The target is quinol monooxygenase YgiN from Eubacteriales.

Target sequence: MIIDLIKFTAKTDCIDSAIRAMKTQTAQNRRDEGCLMSHVFQSGRNPAELYMLLGWENREALEKHLAAPHDAEFRADMDDKIAGPPEFFDWTQLV

Starting nanobody, numbered sequentially along the chain: QVQLVESGGGLVQPGRSLRLSCAASGYTVSNAYVAWYRQAPGKQRELVASILGDGSTDYADSVKGRFTISRDNGKNTVYLQMNSLKPEDTAVYYCNVGGWRYWGQGTQVTVSS

In silico complex, binder last:
């Protein structure tokens, strides 16, 4: 399984709209072929820090998702709601 | 290792044209989502143009009809043709692949009389 963990820092006045956009994207991700999990989390210490955790069957499934029109729409929607570029984590699942 | 190299920026007069190139290595641009973004000084980075794996394109309203994104899969290169340039197009232009994951260093476009 390919783990794709992404941290978004929302602008202070855009937290709720960013969460709504991420919830919509999560529902779309679950329909993508090879999506094994798609979850959104909010930091309990900083409500502007939002995380998307994705699991993909393989690299090809992730790349098809990145090419999907709904992912491009999500990126366009999020660009004016985040304080800067998202942060990506290159993680390996151990258990 | 993914590397993106933008080129083709410069200083031009209003109404002129530029063609930006993004040469990719370590990442295949055929059938992939590829985007051009720009960032003016003191402004947020904005999406300019994107091309999807199926070849469909999308553009920001401010550039629609003036800019064209394309790719050459044989050269693993993405282009942004920028026509009828305006002072408000002045920015650093970035090529982006893999979602927000991979970026080039950017190329400066300055439109000034």
């Amino acid at each position: 399984m390919i783990i794709d963990l992404i941290k978004f820092t929302a602008k202070t006045d855009c937290i709720d709209s960013a969460i709504r956009a991420m919830k919509t994207q999560t529902a779309q991700n679950r329909r993508d072929e090879g999506c094994l999990m798609s979850h959104v989390f909010q930091s309990g210490r900083n409500p502007a820090e939002l995380y998307m955790l994705l699991g993909w069957e393989n690299r090809e499934a992730l790349e098809k998702h990145l090419a999907a029109p709904h992912d491009a729409e999500f990126r366009a929607d999020m660009d004016d709601k985040i304080a800067g570029p998202p942060e990506f984590f290159d993680w390996t699942q151990l258990v | 290792q993914v590397q993106l190299v933008e080129s083709g920026g410069g200083l031009v007069q209003p109404g002129r044209s530029l063609r930006l190139s993004c040469a990719a290595s370590g990442y295949t641009v055929s059938n992939a989502y590829v985007a051009w973004y720009r960032q003016a000084p003191g402004k947020q980075r904005e999406l300019v143009a994107s091309i999807l794996g199926d070849g469909s394109t999308d553009y920001a309203d401010s550039v629609k009809g003036r800019f064209t994104i394309s790719r050459d899969n044989g050269k693993n290169t993405v282009y942004l043709q920028m026509n009828s340039l305006k002072p408000e197009d002045t920015a650093v232009y970035y090529c982006n692949v893999g979602g927000w994951r991979y970026w080039g260093q950017g190329t400066q476009v300055t439109v000034s009389s």

All structures and binding effects described here come from computation rather than experiment.

The first round makes N31V in the binder's CDR1, and the variant is predicted to bind better than the start. Both side chains only graze target A67, so local contacts do not explain the gain. Elsewhere, binder Y37, W100 and W103 come to rest on target P85, while binder L47 and L52 lose contact with target A76 and P69, respectively. This variant becomes the running best.

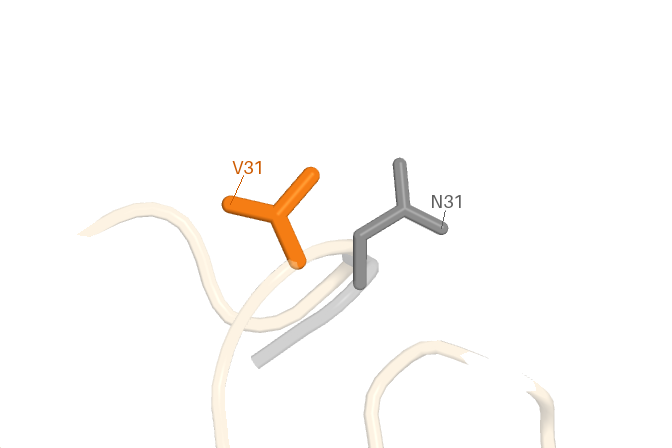
N31V, with no target residue near enough to draw; in the close-ups the old side chain is gray, the new one orange and target residues blue. In every panel, a dashed line is a polar contact in that particular model; the discussion ignores those that don't recur across predictions.

G53Y, in CDR2, is expected to help. Glycine makes no lasting contact, whereas tyrosine lies against target P69, A72 and E73 and hydrogen bonds to E73. Its ring probably covers exposed helix surface while presenting a polar group to the glutamate. Binder Y33 also gains contact with target D79, although binder D58 now sits near the like-charged target D80. The substitution is carried forward.

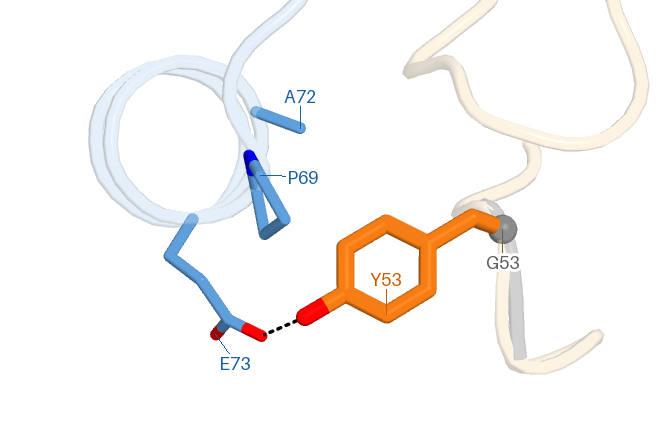
G53Y with target P69, A72 and E73.

At the same position, Y53L is predicted to bind far worse than the running best. Leucine touches target A67, A68 and P69, giving up A72 and the hydrogen bond to E73, and binder Y33 loses its hold on target A76 and D79. Hydrophobic bulk alone seems unable to replace tyrosine's reach and hydroxyl. Y53 stays.

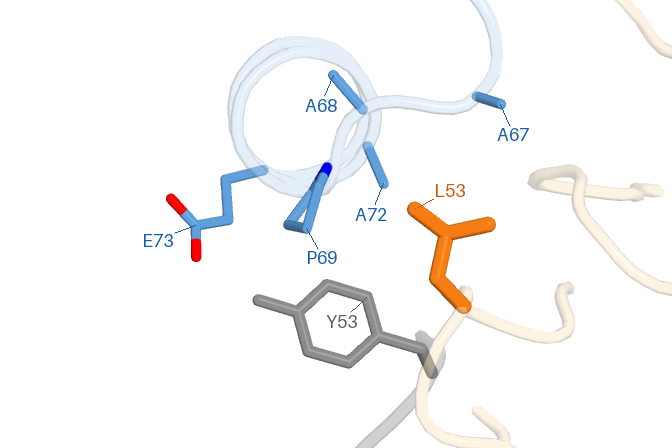
Y53L with target A67, A68, P69, A72 and E73.

The next round pairs W100F with R101W in CDR3, a combination expected to hurt. W100 sits among target F8, F74, R75, M78, I82, P85, P86 and F88 and hydrogen bonds to D79, while R101 forms a salt bridge with target D4. The variant adopts another pose, with F100 against target L66 and R75 and W101 occupying part of the old tryptophan site. Losing the polar links may outweigh this partial replacement, but the two substitutions cannot be separated. Neither is kept.

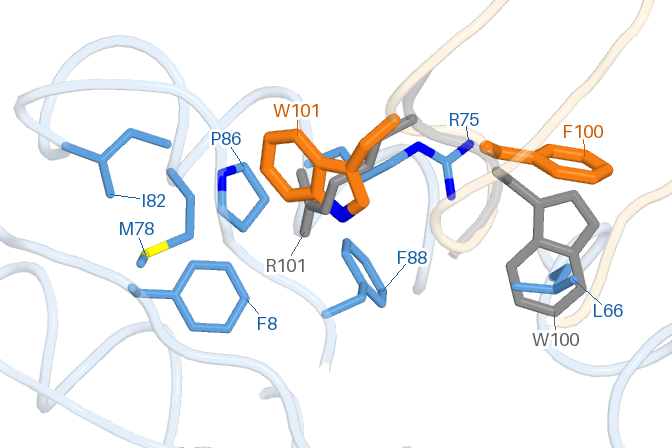
W100F and R101W with target F8, L66, R75, M78, I82, P86 and F88.

With G99I in CDR3, predicted binding is much worse. The glycine lies close to target L66, D71, R75 and F88, touching them only lightly, and the isoleucine variant cannot be placed reliably on the target. There may be no room for a branched side chain, or the loop may need glycine's backbone freedom. G99 is retained.

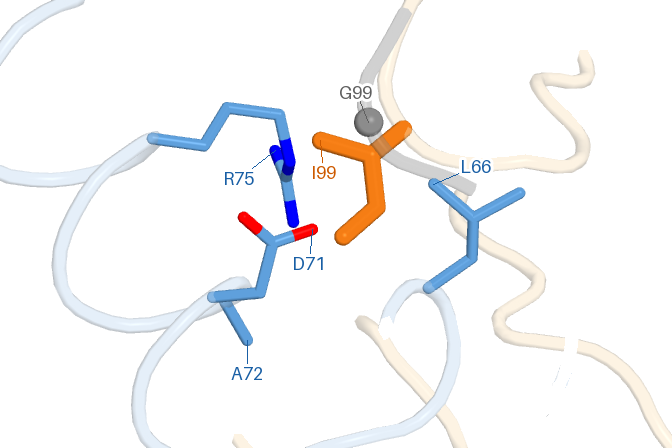
G99I with target L66, D71, A72 and R75.

Y33W, in CDR1, is expected to hurt severely. Tyrosine rests on the target helix at A72, R75, A76 and D79 and hydrogen bonds to D79. With tryptophan no dependable binding geometry emerges, which suggests that the larger indole does not fit against this helix. The running best is unchanged.

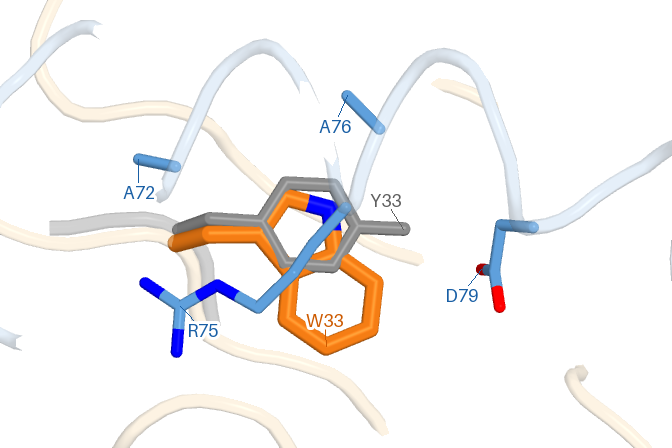
Y33W with target A72, R75, A76 and D79.

A variant combining Y33F and Y53G is predicted to bind worse. Phenylalanine keeps target A72, R75 and A76 but loses D79, having no hydroxyl to offer it. Glycine gives up the contacts with target P69, A72 and E73. Binder D58 is no longer near target D80, yet the net effect is a loss. Because Y53G undoes an earlier gain, the result says little about F33 itself, and both substitutions are dropped.

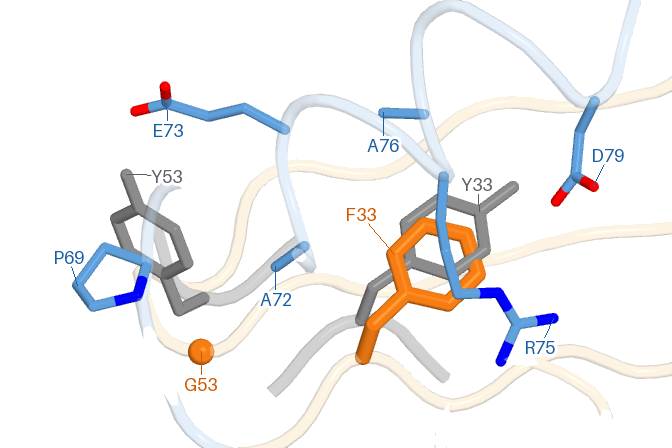
Y33F and Y53G with target P69, A72, E73, R75, A76 and D79.

N96Y, at the base of CDR3, makes predicted binding far worse. The asparagine hydrogen bonds to target R75, and the tyrosine variant has no trustworthy pose. A compact polar side chain likely suits this spot, where a ring could both break the bond and crowd the arginine. N96 remains.

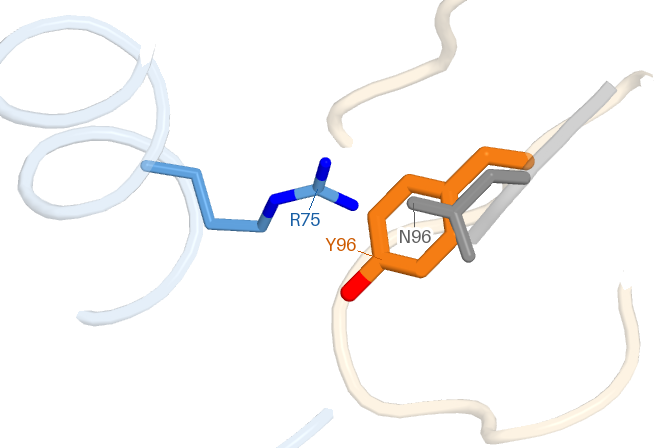
N96Y with target R75.

Together, V29I in CDR1 and Y53G in CDR2 are expected to hurt. Neither valine nor isoleucine at binder position 29 stays in contact with the target, while glycine again removes the packing on target P69, A72 and E73 and the hydrogen bond. Loss of Y53 is the likelier cause, though V29I is not tested alone. The pair is discarded.

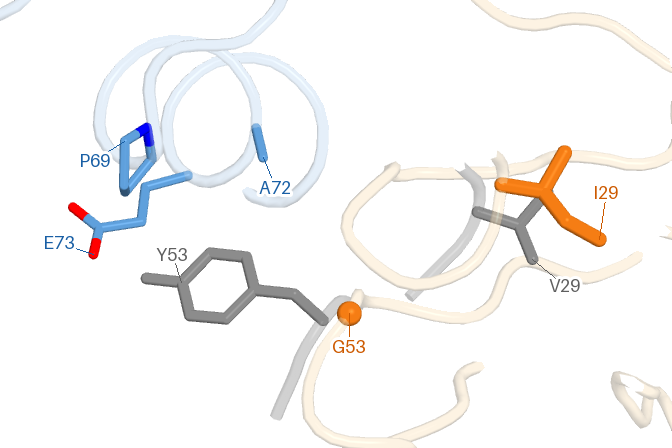
V29I and Y53G with target P69, A72 and E73.

D58H in CDR2 with R101K in CDR3 is predicted to bind worse. Histidine removes the like-charge pairing with target D80 and only brushes that residue. Lysine preserves the salt bridge to target D4 and the contact with F88 but no longer reaches L66. Arginine's longer, flatter side chain may span this site better, although the histidine could also be responsible. Neither substitution is adopted.

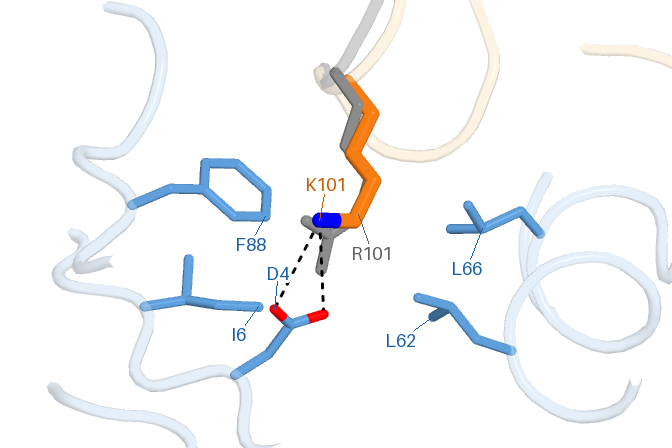
R101K with target D4, I6, L62, L66 and F88.

The following round makes Y27W in CDR1, and the variant is predicted to bind better. Tyrosine hydrogen bonds to the backbone of target L66, whereas tryptophan lies against L66 and A67. The broad indole plausibly gains more by covering these nonpolar residues than is lost with the hydrogen bond. W27 joins the running best.

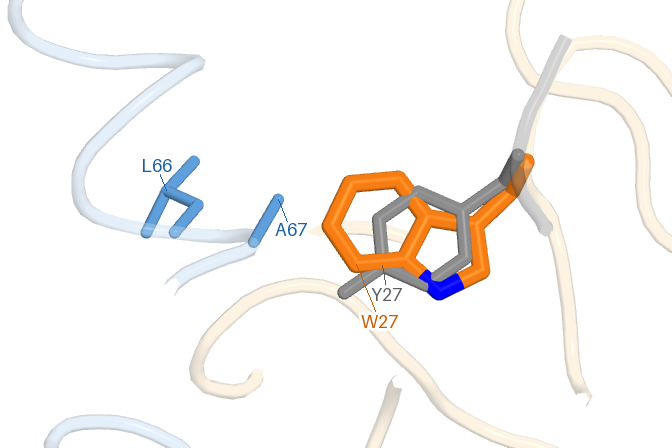
Y27W with target L66 and A67.

For V97K in CDR3, the prediction is much worse binding. Valine makes only glancing contact with target R75, and the lysine variant yields no convincing complex. A positive charge near the arginine may be repelled, or the substitution may disturb the base of the loop. V97 is kept.

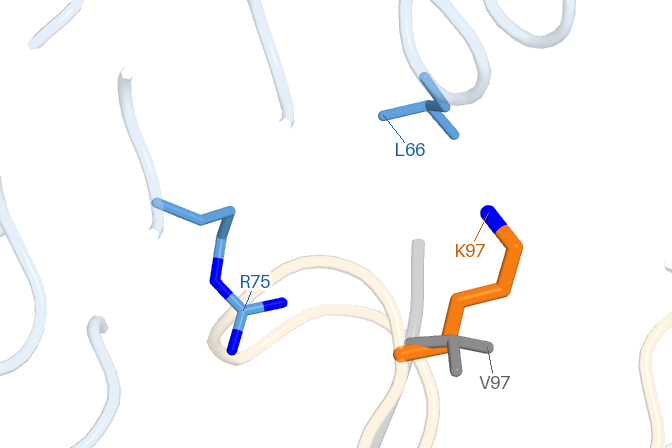
V97K with target L66 and R75.

W27S and Y53I, made together, are expected to hurt greatly. They remove the aromatic side chains that cover target L66 and A67 and target P69, A72 and E73, and the resulting pose is too uncertain to interpret. Serine is probably too small for its patch, and isoleucine cannot hydrogen bond to E73 through its side chain, but their shares of the loss are unknown. Both are rejected.

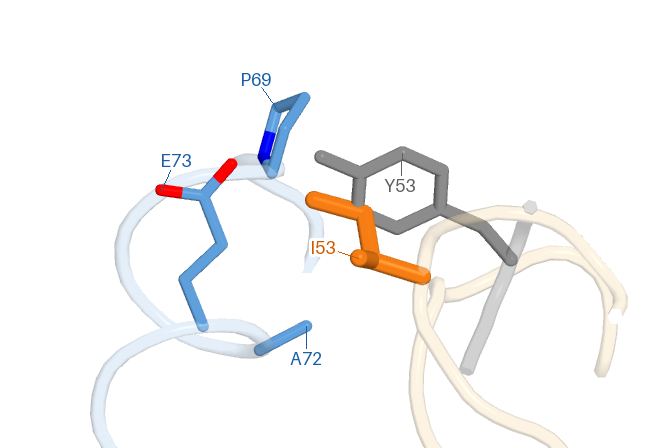
Y53I with target P69, A72 and E73.

Combining Y33W with W100D gives a variant predicted to bind far worse, with no reliable placement on the target. Aspartate would put a small, charged group in the largely hydrophobic site around target F8, I82 and F88, near the acidic D79. That looks unfavorable, but Y33W alone already causes a large loss, so the cost of W100D is not established. The running best stands.

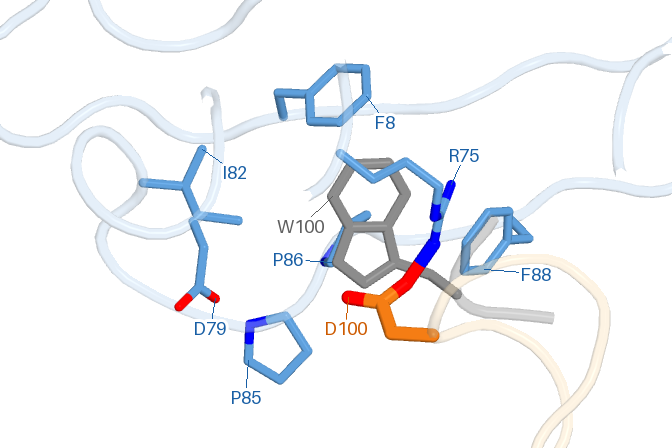
W100D with target F8, R75, D79, I82, P85, P86 and F88.

V97I with Y102T, both in CDR3, is also expected to hurt badly. V97 only skims target R75, while Y102 lies on target L66, and the variant has no well-defined pose. Threonine may leave L66 uncovered, or the extra carbon of isoleucine may strain the loop, and this round cannot distinguish the two. Neither is carried forward.

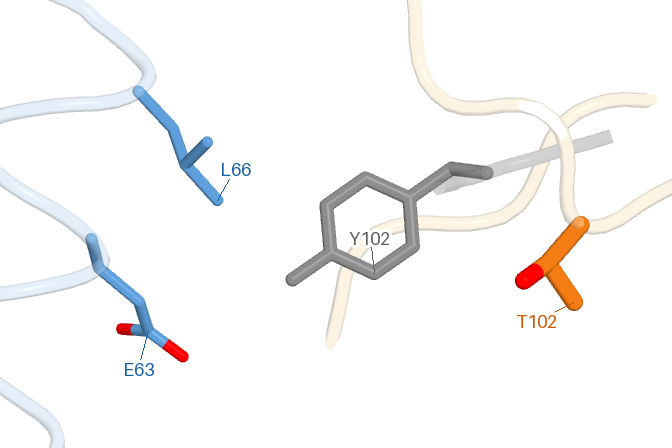
Y102T with target E63 and L66.

The next pair, Y33L and D58A, is predicted to bind better. Leucine keeps the packing on target A72, R75 and A76 without the hydrogen bond to D79, and alanine removes the negative charge near target D80. Binder L52 loses contact with target A72, and binder W100 no longer packs against target D79, though it still hydrogen bonds to it. Relief of repulsion and a more compact fit on the helix are both plausible, but neither substitution is tested alone. Both enter the running best.

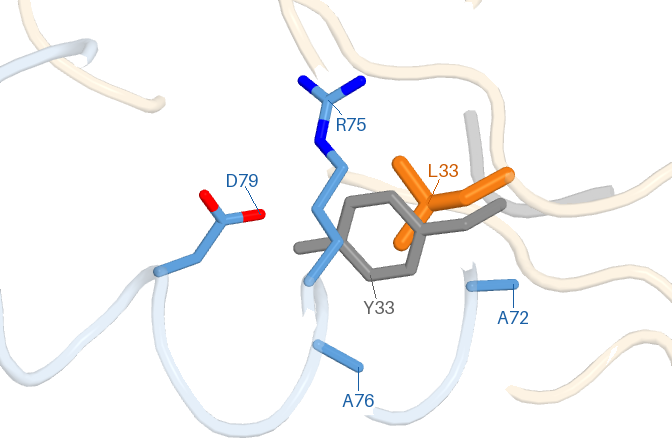
Y33L with target A72, R75, A76 and D79.

G98I, in CDR3, is expected to hurt heavily. Glycine makes slight contact with target L66 and R75, and the isoleucine variant cannot be positioned with confidence. As at binder position 99, the loop probably needs a residue that takes little space or bends easily. G98 stays.

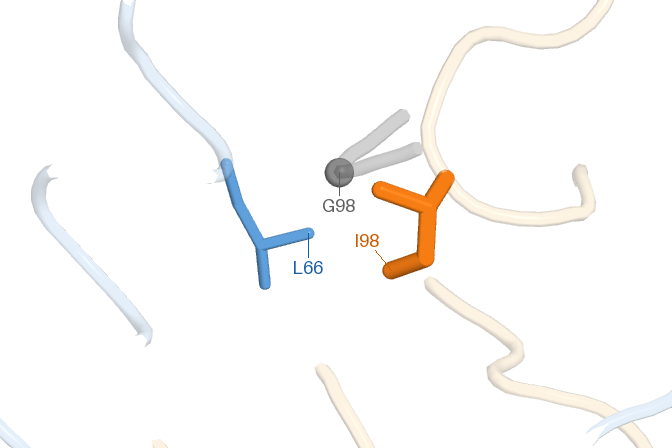
G98I with target L66.

With W27F, the design is predicted to bind worse. Both rings touch target L66, but binder A32 loses contact with target A67, while binder L52 regains target A72. The smaller ring may cover the patch less fully or support CDR1 differently, though the contacts give only a weak explanation. W27 is retained.

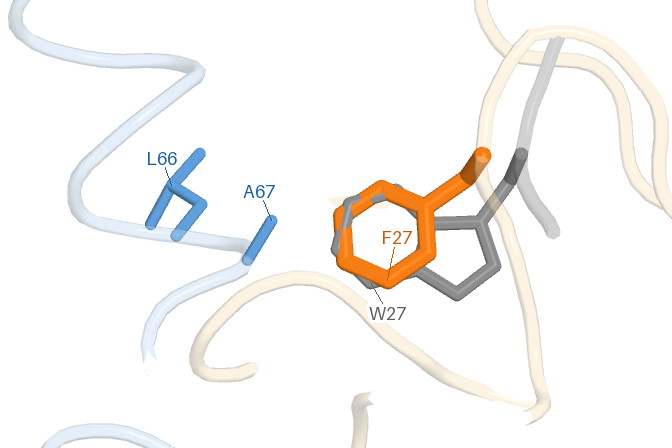
W27F with target L66 and A67.

The best design overall carries Y27W, N31V, Y33L, G53Y and D58A. It is predicted to bind far better than the start, and its modelled interface is confident.

Final sequence: QVQLVESGGGLVQPGRSLRLSCAASGWTVSVALVAWYRQAPGKQRELVASILYDGSTAYADSVKGRFTISRDNGKNTVYLQMNSLKPEDTAVYYCNVGGWRYWGQGTQVTVSS

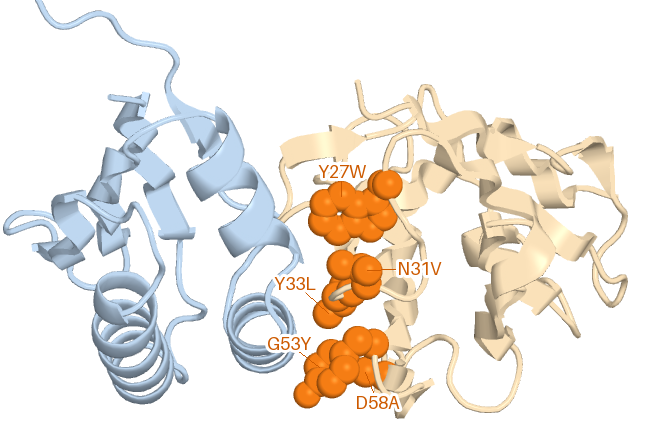
The final complex, with the target pale blue, the binder pale orange and side chains that differ from the start as orange spheres.

The predictions favor a binder whose CDR3 fills the target's hydrophobic site and pairs with the charges around it. Binder W100 supplies a large aromatic surface for target F8, F74, M78, I82, P85, P86 and F88, plus a hydrogen bond to D79. Binder R101 offers a long, positive side chain to target D4, and N96 a compact polar partner to target R75. In the framework, binder Y37 hydrogen bonds to target D79 and joins R45 and W103 against target P85.

Along the target's helices, the predictions favor tryptophan at binder position 27, sharing target L66 with Y102, and valine at 31, beside target A67. Position 53 does best with tyrosine, which both covers target P69 and A72 and hydrogen bonds to E73. Leucine at 33, against target A72, R75 and A76, and alanine at 58, which leaves no negative charge near target D80, are supported only as a pair.

The predictions argue against bulk at binder positions 96, 98 and 99, lysine at 97, tryptophan at 33, a smaller ring at 27, and leucine or glycine at 53. Every variant that replaces W100, R101 or Y102 also fares worse, although each carries a second substitution.